# Reading a nanobody interface, mutation by mutation

## The starting design

The starting design is a 120-residue nanobody that sits against a helical surface of a metal-binding protein from Methanomicrobiaceae. Computation supplies every structure and every change in binding described here, and none is measured.

Target sequence: MKNELVIEWKHVGRDIENTCERCGVTGRAVMDVVEQIHPILEEEGIAVRFVETVLENEAIADSNSILFNGVPLENLIEGMEVTSTPCASCSCITGQDNVECRAIEYNGERYESIPPELIARAALKALGLE

Starting nanobody: QVQLQESGGGLVQAGGSLRLSCAASGRTSGTFTMAWFRQTPGKEREFVAAILSFGGSTLYADSVKGRLTISRGNAKNTVSLQMNVLKPDDTAVYYCAAGRTKYFDTDWYWGQGTQVTVSS

The two are predicted to dock like this:
């Protein structure tokens, strides 16, 4: 069991308020999860850190990825696949035409923004608490 | 302000079951984590179980895993703790709690507690 949970969110764009639509929604979901898990993990002696990593536009394929102590979310939830979908809002951010952005598929559903319940599940899995 | 009221405590024989309930009132909208803690005289309060607002994810202390189950109640803003296969070591005052962290400042709101006594 680790004494720290580091949640890293990688995205293009300047920050959570100035990024593509799907990234912005995901970043807010990460913050919501952090606010929920922090009180309990603190009681268990586990420090929680949120790290925002801004990517260069050339790394758009990795935008909106989330890592838990270095492990990608998709590797913590069985049956999750990474895919891509057209992303008009990132075309504006990067200045490139026909940009495709990262999305995930899980249980027959496609998520362009990652919902907080999947983020919370991955966080607990990374700590061995699920 | 969040106000919490526990119910369901009492005396039960070892191996028995008990169900605790907690009703939350006041400013209960939003992102509170609901939890149960317990305390025996002379010891620090210890974590028992928690349930997150997103997706119903749960956490349990190792000492209660598999025997105690936290769940959201049918009534709005309630949580329950189903306690099975109770042991004398489970004897404690059980507290319902609501926790929230904003800007790394953690606030906990506590109920008055309900006594659980497990006889051998």
């Amino acid at each position: 069991m680790k004494n720290e949970l580091v949640i890293e969110w990688k995205h293009v764009g300047r920050d959570i308020e100035n990024t593509c639509e799907r990234c912005g929604v995901t970043g807010r979901a990460v913050m919501d999860v952090v606010e929920q898990i922090h009180p309990i993990l603190e009681e268990e002696g586990i420090a929680v850190r949120f790290v925002e990593t801004v990517l260069e536009n050339e790394a758009i394929a990795d935008s909106n990825s989330i890592l838990f102590n270095g492990v990608p979310l998709e590797n913590l939830i069985e049956g999750m696949e990474v895919t891509s979908t057209p992303c008009a809002s990132c075309s504006c951010i990067t200045g490139q035409d026909n940009v495709e952005c990262r999305a995930i598929e899980y249980n027959g559903e496609r998520y362009e923004s990652i919902p907080p319940e999947l983020i919370a599940r991955a966080a607990l899995k990374a700590l061995g608490l699920e | 302000q969040v106000q919490l009221q526990e119910s369901g405590g009492g005396l039960v024989q070892a191996g028995g079951s008990l169900r605790l309930s907690c009703a939350a009132s006041g400013r209960t909208s939003g992102t509170f984590t609901m939890a149960w803690f317990r305390q025996t005289p002379g010891k620090e309060r210890e974590f028992v179980a928690a349930i997150l607002s997103f997706g119903g994810s749960t956490l349990y202390a190792d000492s209660v895993k598999g025997r105690l189950t936290i769940s959201r109640g049918n009534a709005k803003n309630t949580v329950s703790l189903q306690m099975n296969v109770l042991k004398p070591d489970d004897t404690a005052v059980y507290y319902c709690a609501a926790g929230r962290t904003k800007y790394f400042d953690t606030d906990w709101y506590w109920g008055q507690g309900t006594q659980v006594t497990v006889s051998s």

Positions run sequentially along each chain and follow no antibody numbering scheme.

The nanobody lies across the target helix bearing Q36, P39 and I40. From CDR1, T31 and T33 hydrogen-bond to Q36, as does S53 from CDR2. Also in CDR2, A50 meets the target's I40, L52 its Q36 and I37, and F54 its D32, V33, Q36 and, on another helix, P116.

The CDR3 residues T101, T106 and W108 gather around the target's P39. The framework contributes F37 and F47, which lie against the target's E43 and E44, respectively.

Each step is compared with the parent, the best design up to that point.

## Step 1: R to W at position 100, T to K at position 101

The predicted effect of this CDR3 pair is strongly negative. In the parent, R100 only grazes the target's P39, while T101 hydrogen-bonds to H38 and rests against H38 and P39. The variant cannot be placed reliably on the target, so its contacts are unknown. A long lysine may fit poorly where the compact threonine sits, but the bulky tryptophan could also be responsible. Both mutations are dropped.

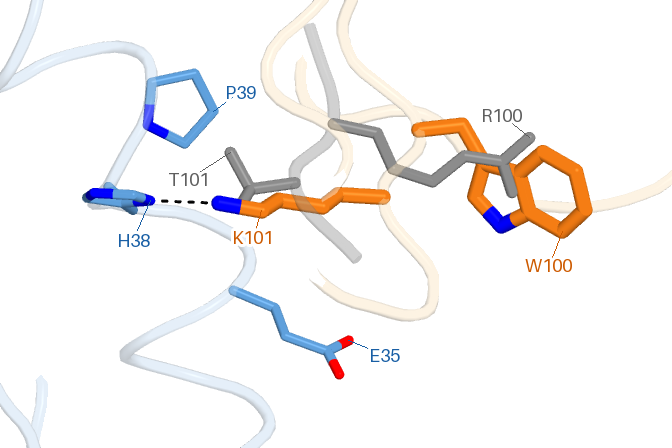
T to K at 101 and R to W at 100 near target E35, H38 and P39, with old side chains gray, new ones orange and target residues blue. Each close-up shows one of several predicted models, with close polar atoms joined by dashes; the description keeps to bonds found in a majority of the models.

## Step 2: L to I at position 52, S to R at position 57, W to F at position 108

This variant is predicted to bind far more weakly. The parent's L52 lies against the target's Q36 and I37, S57 skims A120 and L124, and W108 covers P39, I40 and E43. Isoleucine branches closer to the backbone, arginine brings charge toward nonpolar side chains, and phenylalanine offers a smaller ring. Any of these could matter, and no dependable pose emerges to separate them. The parent stays.

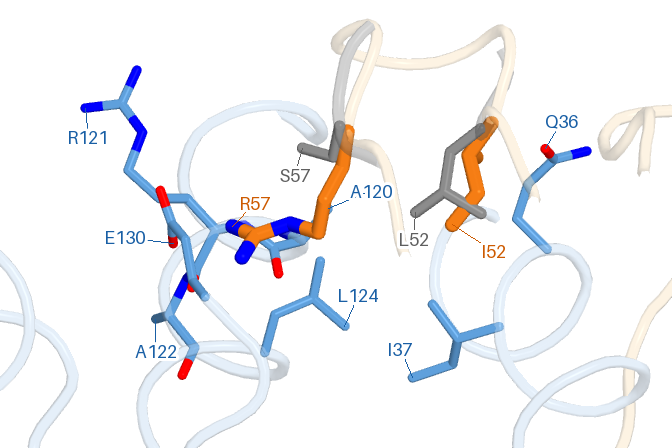
S to R at 57 and L to I at 52, overlaid on the parent's pose near target Q36, I37, A120 and L124.

## Step 3: S to L at position 53, L to W at position 59, W to I at position 108

The modelled interaction gets much weaker, and the variant's placement is uncertain. Leucine cannot make the side-chain hydrogen bond that S53 offers the target's Q36. Tryptophan may be too large where L59 brushes the target's I40, L41, L124 and L129, and isoleucine lacks the broad face of W108. Both replacements of W108 belong to weaker variants, although neither is tested alone. Nothing carries forward.

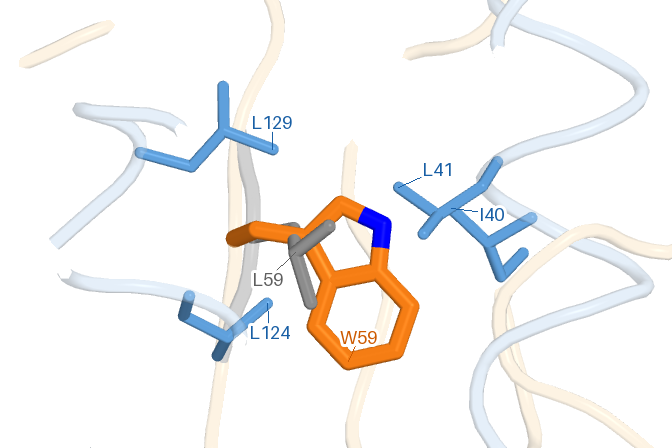
L to W at 59, overlaid on the parent's pose among target I40, L41, L124 and L129.

## Step 4: T to S at position 58

Predicted binding is essentially unchanged. The binder's T58 has only a glancing contact with the target's L124, and serine is similarly marginal beside L124 and L129. The methyl group that distinguishes threonine appears to do little at this edge of the interface. The parent keeps T58.

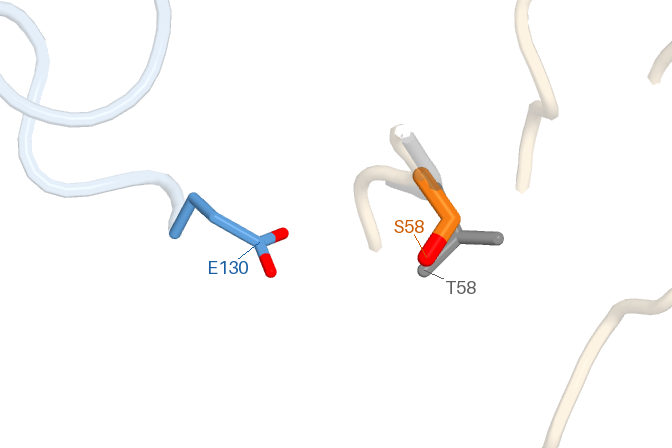
T to S at 58, shown with target E130.

## Step 5: L to I at position 59

With isoleucine, the nanobody is predicted to bind more tightly. Where L59 merely brushes the target's I40, L41, L124 and L129, I59 settles against I40 and L124. The two residues are isomers, equal in size and similarly nonpolar, so the gain probably comes from shape. Branching at the first side-chain carbon seems to put the bulk where it can bridge the two target helices. I59 joins the parent.

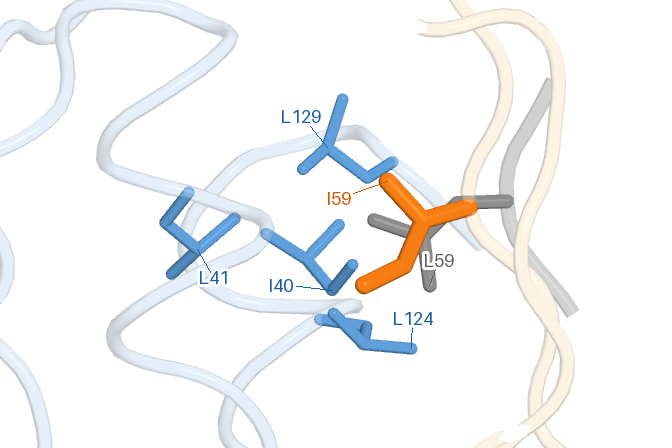
L to I at 59 among target I40, L41, L124 and L129.

## Step 6: F to L at position 104

The predicted effect is neutral. Neither F104 nor L104 keeps a consistent contact with the target in these models. Nearby, the binder's T101 gains a hydrogen bond between its backbone and that of the target's E35, with no evident net benefit. F104 is retained.

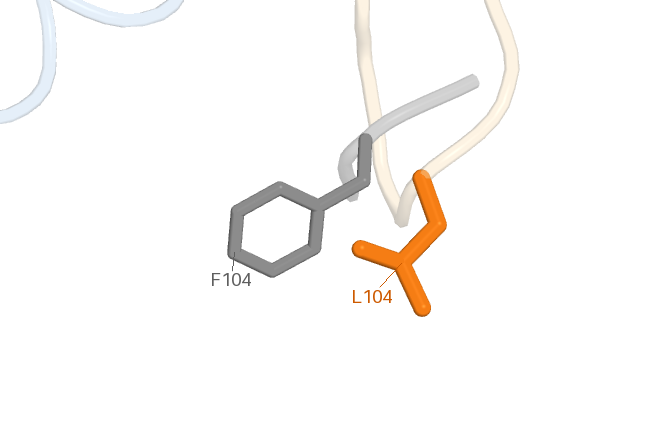
F to L at 104, with the parent overlaid on the new pose and no target residue near enough to draw.

## Step 7: T to S at position 33, G to A at position 99

Together these mutations strengthen the modelled interaction. The binder's S33 does much the same job as threonine, hydrogen-bonding to the target's Q36, through that residue's backbone, and touching I40. G99 has no lasting contact, whereas A99 sets a methyl group against the nonpolar ring of the target's P39.

The new contact is a plausible source of the gain, though alanine is not tested separately. The pair is adopted, even though the binder's F54 loses contact with the target's A120 and its W108 with I40.

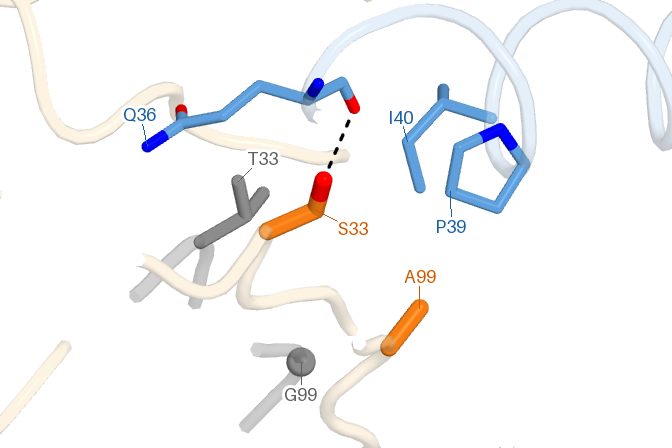
T to S at 33 and G to A at 99 beside target Q36, P39 and I40.

## Step 8: F to I at position 32, S to F at position 33, G to D at position 55

A large negative effect is predicted, and no credible complex is obtained. The parent's F32 is only just in reach of the target's Q36, but S33 is hydrogen-bonded to that residue's backbone. Phenylalanine at 33 removes the hydroxyl and may crowd the helix. Aspartate at 55 also puts a negative charge where glycine skims the target's E117, which could be repulsive. The causes cannot be disentangled, and all three mutations are discarded.

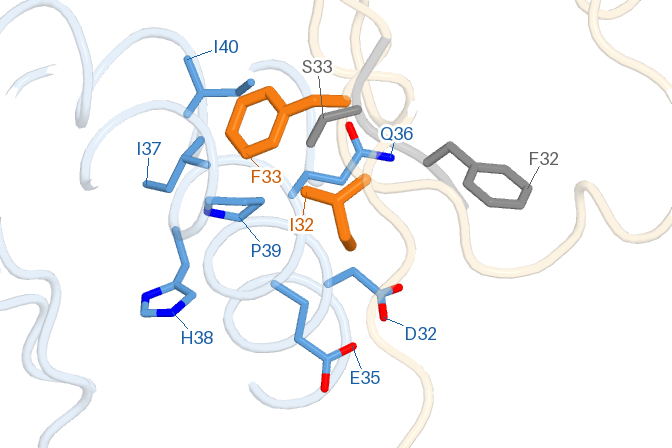
S to F at 33 and F to I at 32, overlaid on the parent's pose near target D32, Q36 and I40.

## Step 9: F to K at position 32, S to T at position 33, F to V at position 54

Here the predicted effect is positive. In place of the faint contact made by F32, the binder's K32 lies along the target's Q36 and forms a salt bridge with the target's D32. The restored T33 keeps the contacts that serine made.

The smaller V54 gives up the target's D32 and V33, retains Q36, P116 and E117, and adds A120 and a hydrogen bond from its own backbone to Q36. Elsewhere, the binder's W108 regains I40 and its S53 loses the side-chain bond to Q36. Charge pairing and a closer CDR2 fit may both help. All three mutations enter the parent.

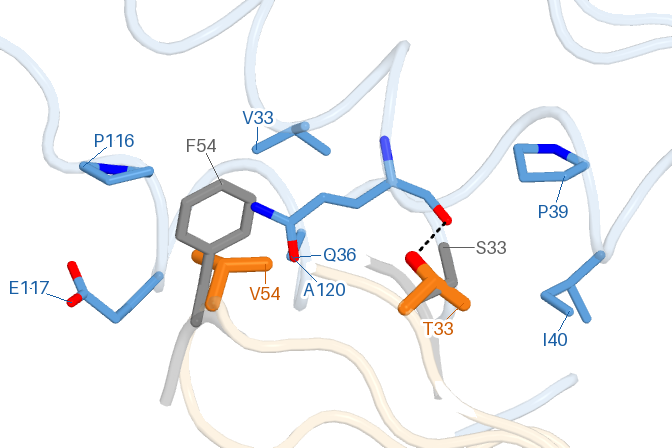
F to V at 54 and S to T at 33 with target Q36, I40, P116, E117 and A120.

## Step 10: S to E at position 53

Glutamate makes the modelled interaction stronger. The binder's residue 53 bonds to the target's Q36 through its backbone both before and after, and the new side chain gains no partner. The contact that does appear is in CDR3, between the binder's Y103 and the target's M31. The local contacts therefore leave the gain unexplained. E53 is kept.

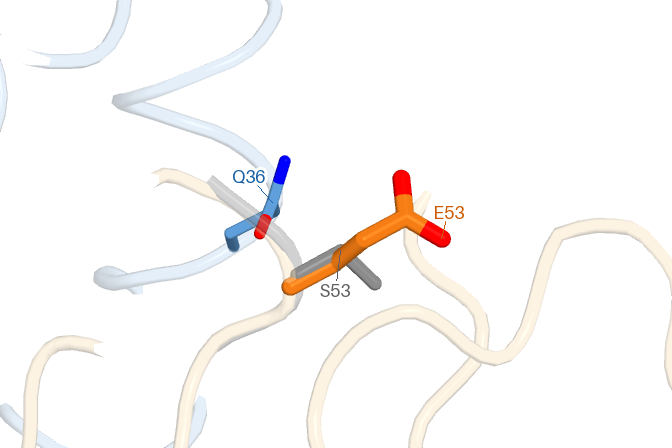
S to E at 53 beside target Q36.

## Step 11: S to R at position 57

The nanobody is predicted to bind much more weakly, with no trustworthy pose. S57 sits at the fringe of the target's A120 and L124, and a long, charged side chain probably suits this nonpolar patch poorly. Because arginine acts alone here, it could also be enough to account for step 2, which leaves the other mutations in that step unjudged. Serine stays in the parent.

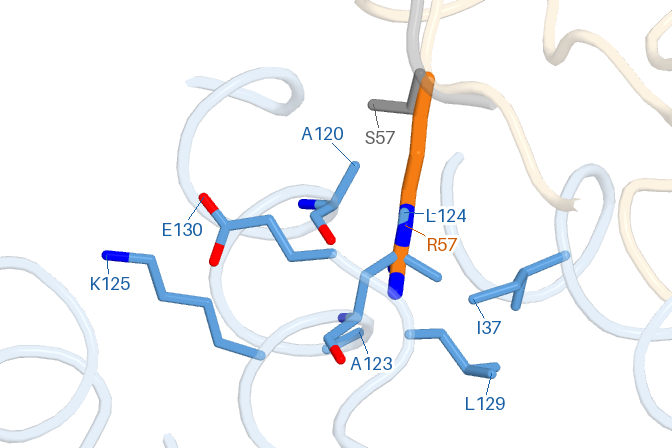
S to R at 57, overlaid on the parent's pose near target A120, L124 and K125.

## Step 12: L to H at position 52, T to K at position 58

The predicted effect is sharply negative, and the variant's position on the target is unresolved. Histidine brings a polar ring to the spot where L52 meets the target's Q36 and I37. Lysine adds charge where T58 skirts the target's L124 and L129. Both place polar groups near leucine or isoleucine, a possible cost, but neither is isolated. The parent is unchanged.

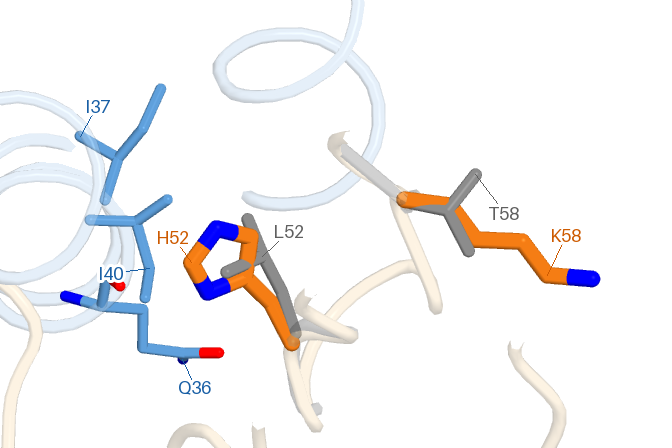
L to H at 52 and T to K at 58, overlaid on the parent's pose with target Q36, I37 and I40.

## Step 13: L to F at position 52, S to L at position 57, Y to R at position 103

This combination is predicted to bind more tightly. F52 keeps leucine's contacts with the target's Q36 and I37 and extends to I40. L57 turns the slight touch of serine into close contact with the target's A120, R121 and L124. The contrast with arginine suggests that position 57 has room for a larger residue if it is nonpolar and suitably shaped.

R103 repeats what tyrosine does, resting on the target's M31 and bonding to E35 through its own backbone. The new contacts thus lie in CDR2, and all three mutations carry forward.

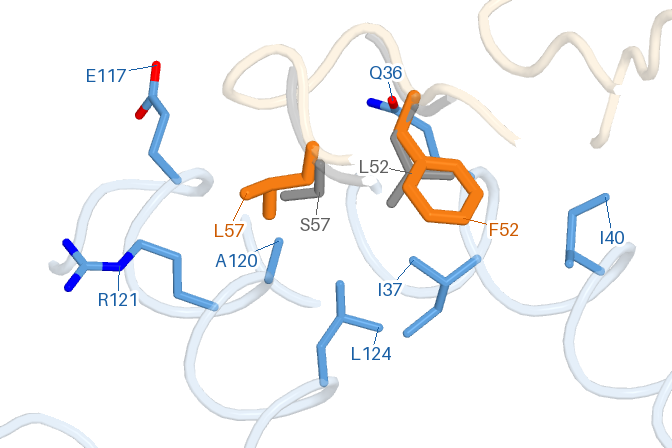
L to F at 52 and S to L at 57 against target Q36, I37, I40, A120, R121 and L124.

## Step 14: E to R at position 53, V to Y at position 54

The modelled interaction weakens greatly. R53 preserves the backbone bond to the target's Q36. Y54 keeps the nonpolar contacts of valine, adds the target's V33 and hydrogen-bonds to its D32 and Q36, although the bond from the binder's backbone at 54 is gone.

These contacts do not readily explain so large a loss. Reversing the charge at 53 may undo the benefit of glutamate, or the large ring may shift the loop. An interface with more contacts need not be predicted to bind better. The parent keeps E53 and V54.

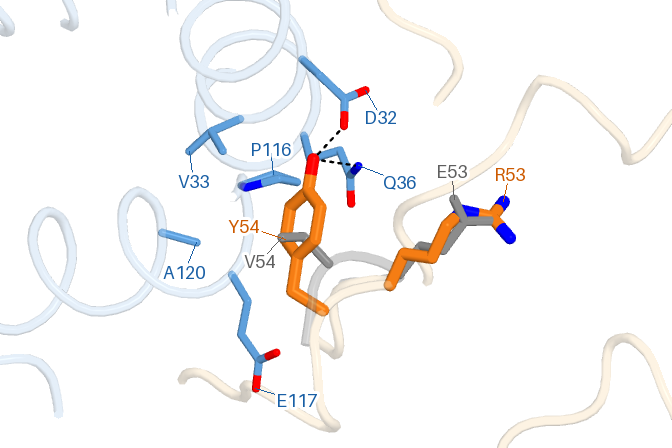
V to Y at 54 and E to R at 53 near target D32, V33, Q36, P116, E117 and A120.

## Step 15: G to N at position 55, K to R at position 102

Much weaker binding is predicted, and the variant has no well-defined pose. In the parent, G55 lightly touches the target's E117 and K102 its E35, so the contacts offer little explanation. Glycine allows backbone angles that most residues resist, and the CDR2 turn may rely on this. That would also fit step 8, but position 55 is never changed alone. Neither mutation is kept.

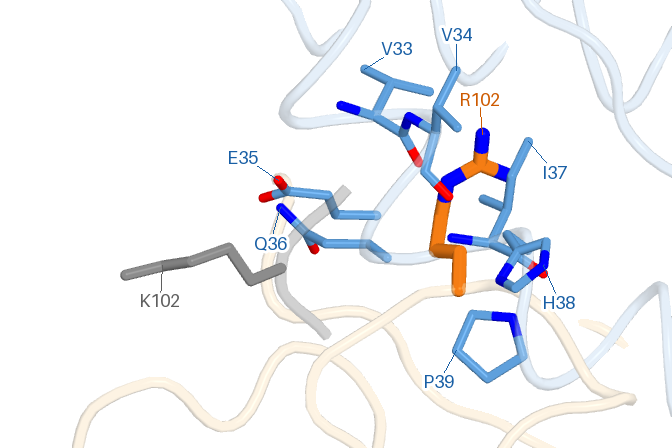
K to R at 102, overlaid on the parent's pose near target E35 and H38.

## Step 16: R to Y at position 103

Restoring tyrosine leaves the modelled interaction about the same. Both residues lean on the target's M31 and use their backbone to bond to E35, which may explain why they are interchangeable. This suggests that the gain in step 13 comes from F52, L57 or both. The parent retains R103.

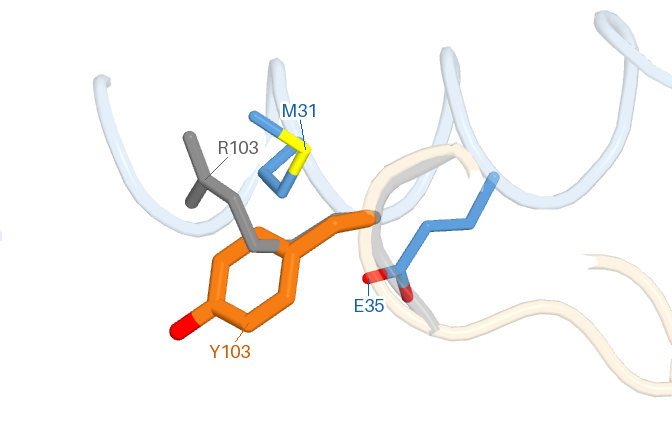
R to Y at 103 beside target M31 and E35.

## The final design

The best design overall is the one made in step 13.

Final nanobody: QVQLQESGGGLVQAGGSLRLSCAASGRTSGTKTMAWFRQTPGKEREFVAAIFEVGGLTIYADSVKGRLTISRGNAKNTVSLQMNVLKPDDTAVYYCAAARTKRFDTDWYWGQGTQVTVSS

It differs from the start by carrying K32, F52, E53, V54, L57, I59, A99 and R103. It is predicted to bind far more tightly, and its interface is modelled with confidence.

Some unmutated residues also have new partners. The framework's R45 forms a salt bridge with the target's E43. The binder's F104, without a consistent contact in step 6, now nestles against the target's V34, H38, V48 and F50.

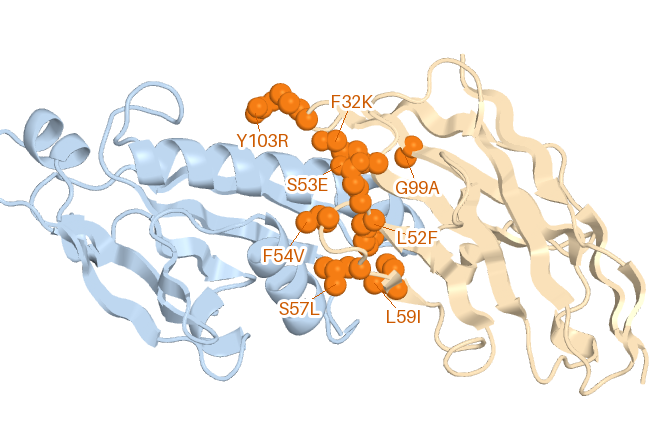
The whole final complex, with the target pale blue, the binder pale orange and side chains that differ from the start as orange spheres.

## What this target wants from a binder

The predictions favor well-fitted nonpolar side chains over the target's I37, I40, A120 and L124. In the binder, these are F52, a compact V54, L57 and I59, supported by F47 and A50. Around the target's P39, the favored design has a small A99, along with T106 and the broad ring of W108.

Polar contacts center on the target's Q36, which is met by a small hydroxyl-bearing residue at binder position 33 and by the backbone at 53 and 54. The binder's K32 and R45 pair with the target's acidic D32 and E43. Glutamate is favored over serine at 53 for reasons that remain unclear. Position 58 accepts threonine or serine, and 103 accepts arginine or tyrosine.

The clearest thing the predictions disfavor is arginine at 57. Evidence from combined mutations also advises caution with bulky rings at 33, 54 and 59, histidine at 52, positive charge at 53 or 58, and replacement of G55, T101 or W108.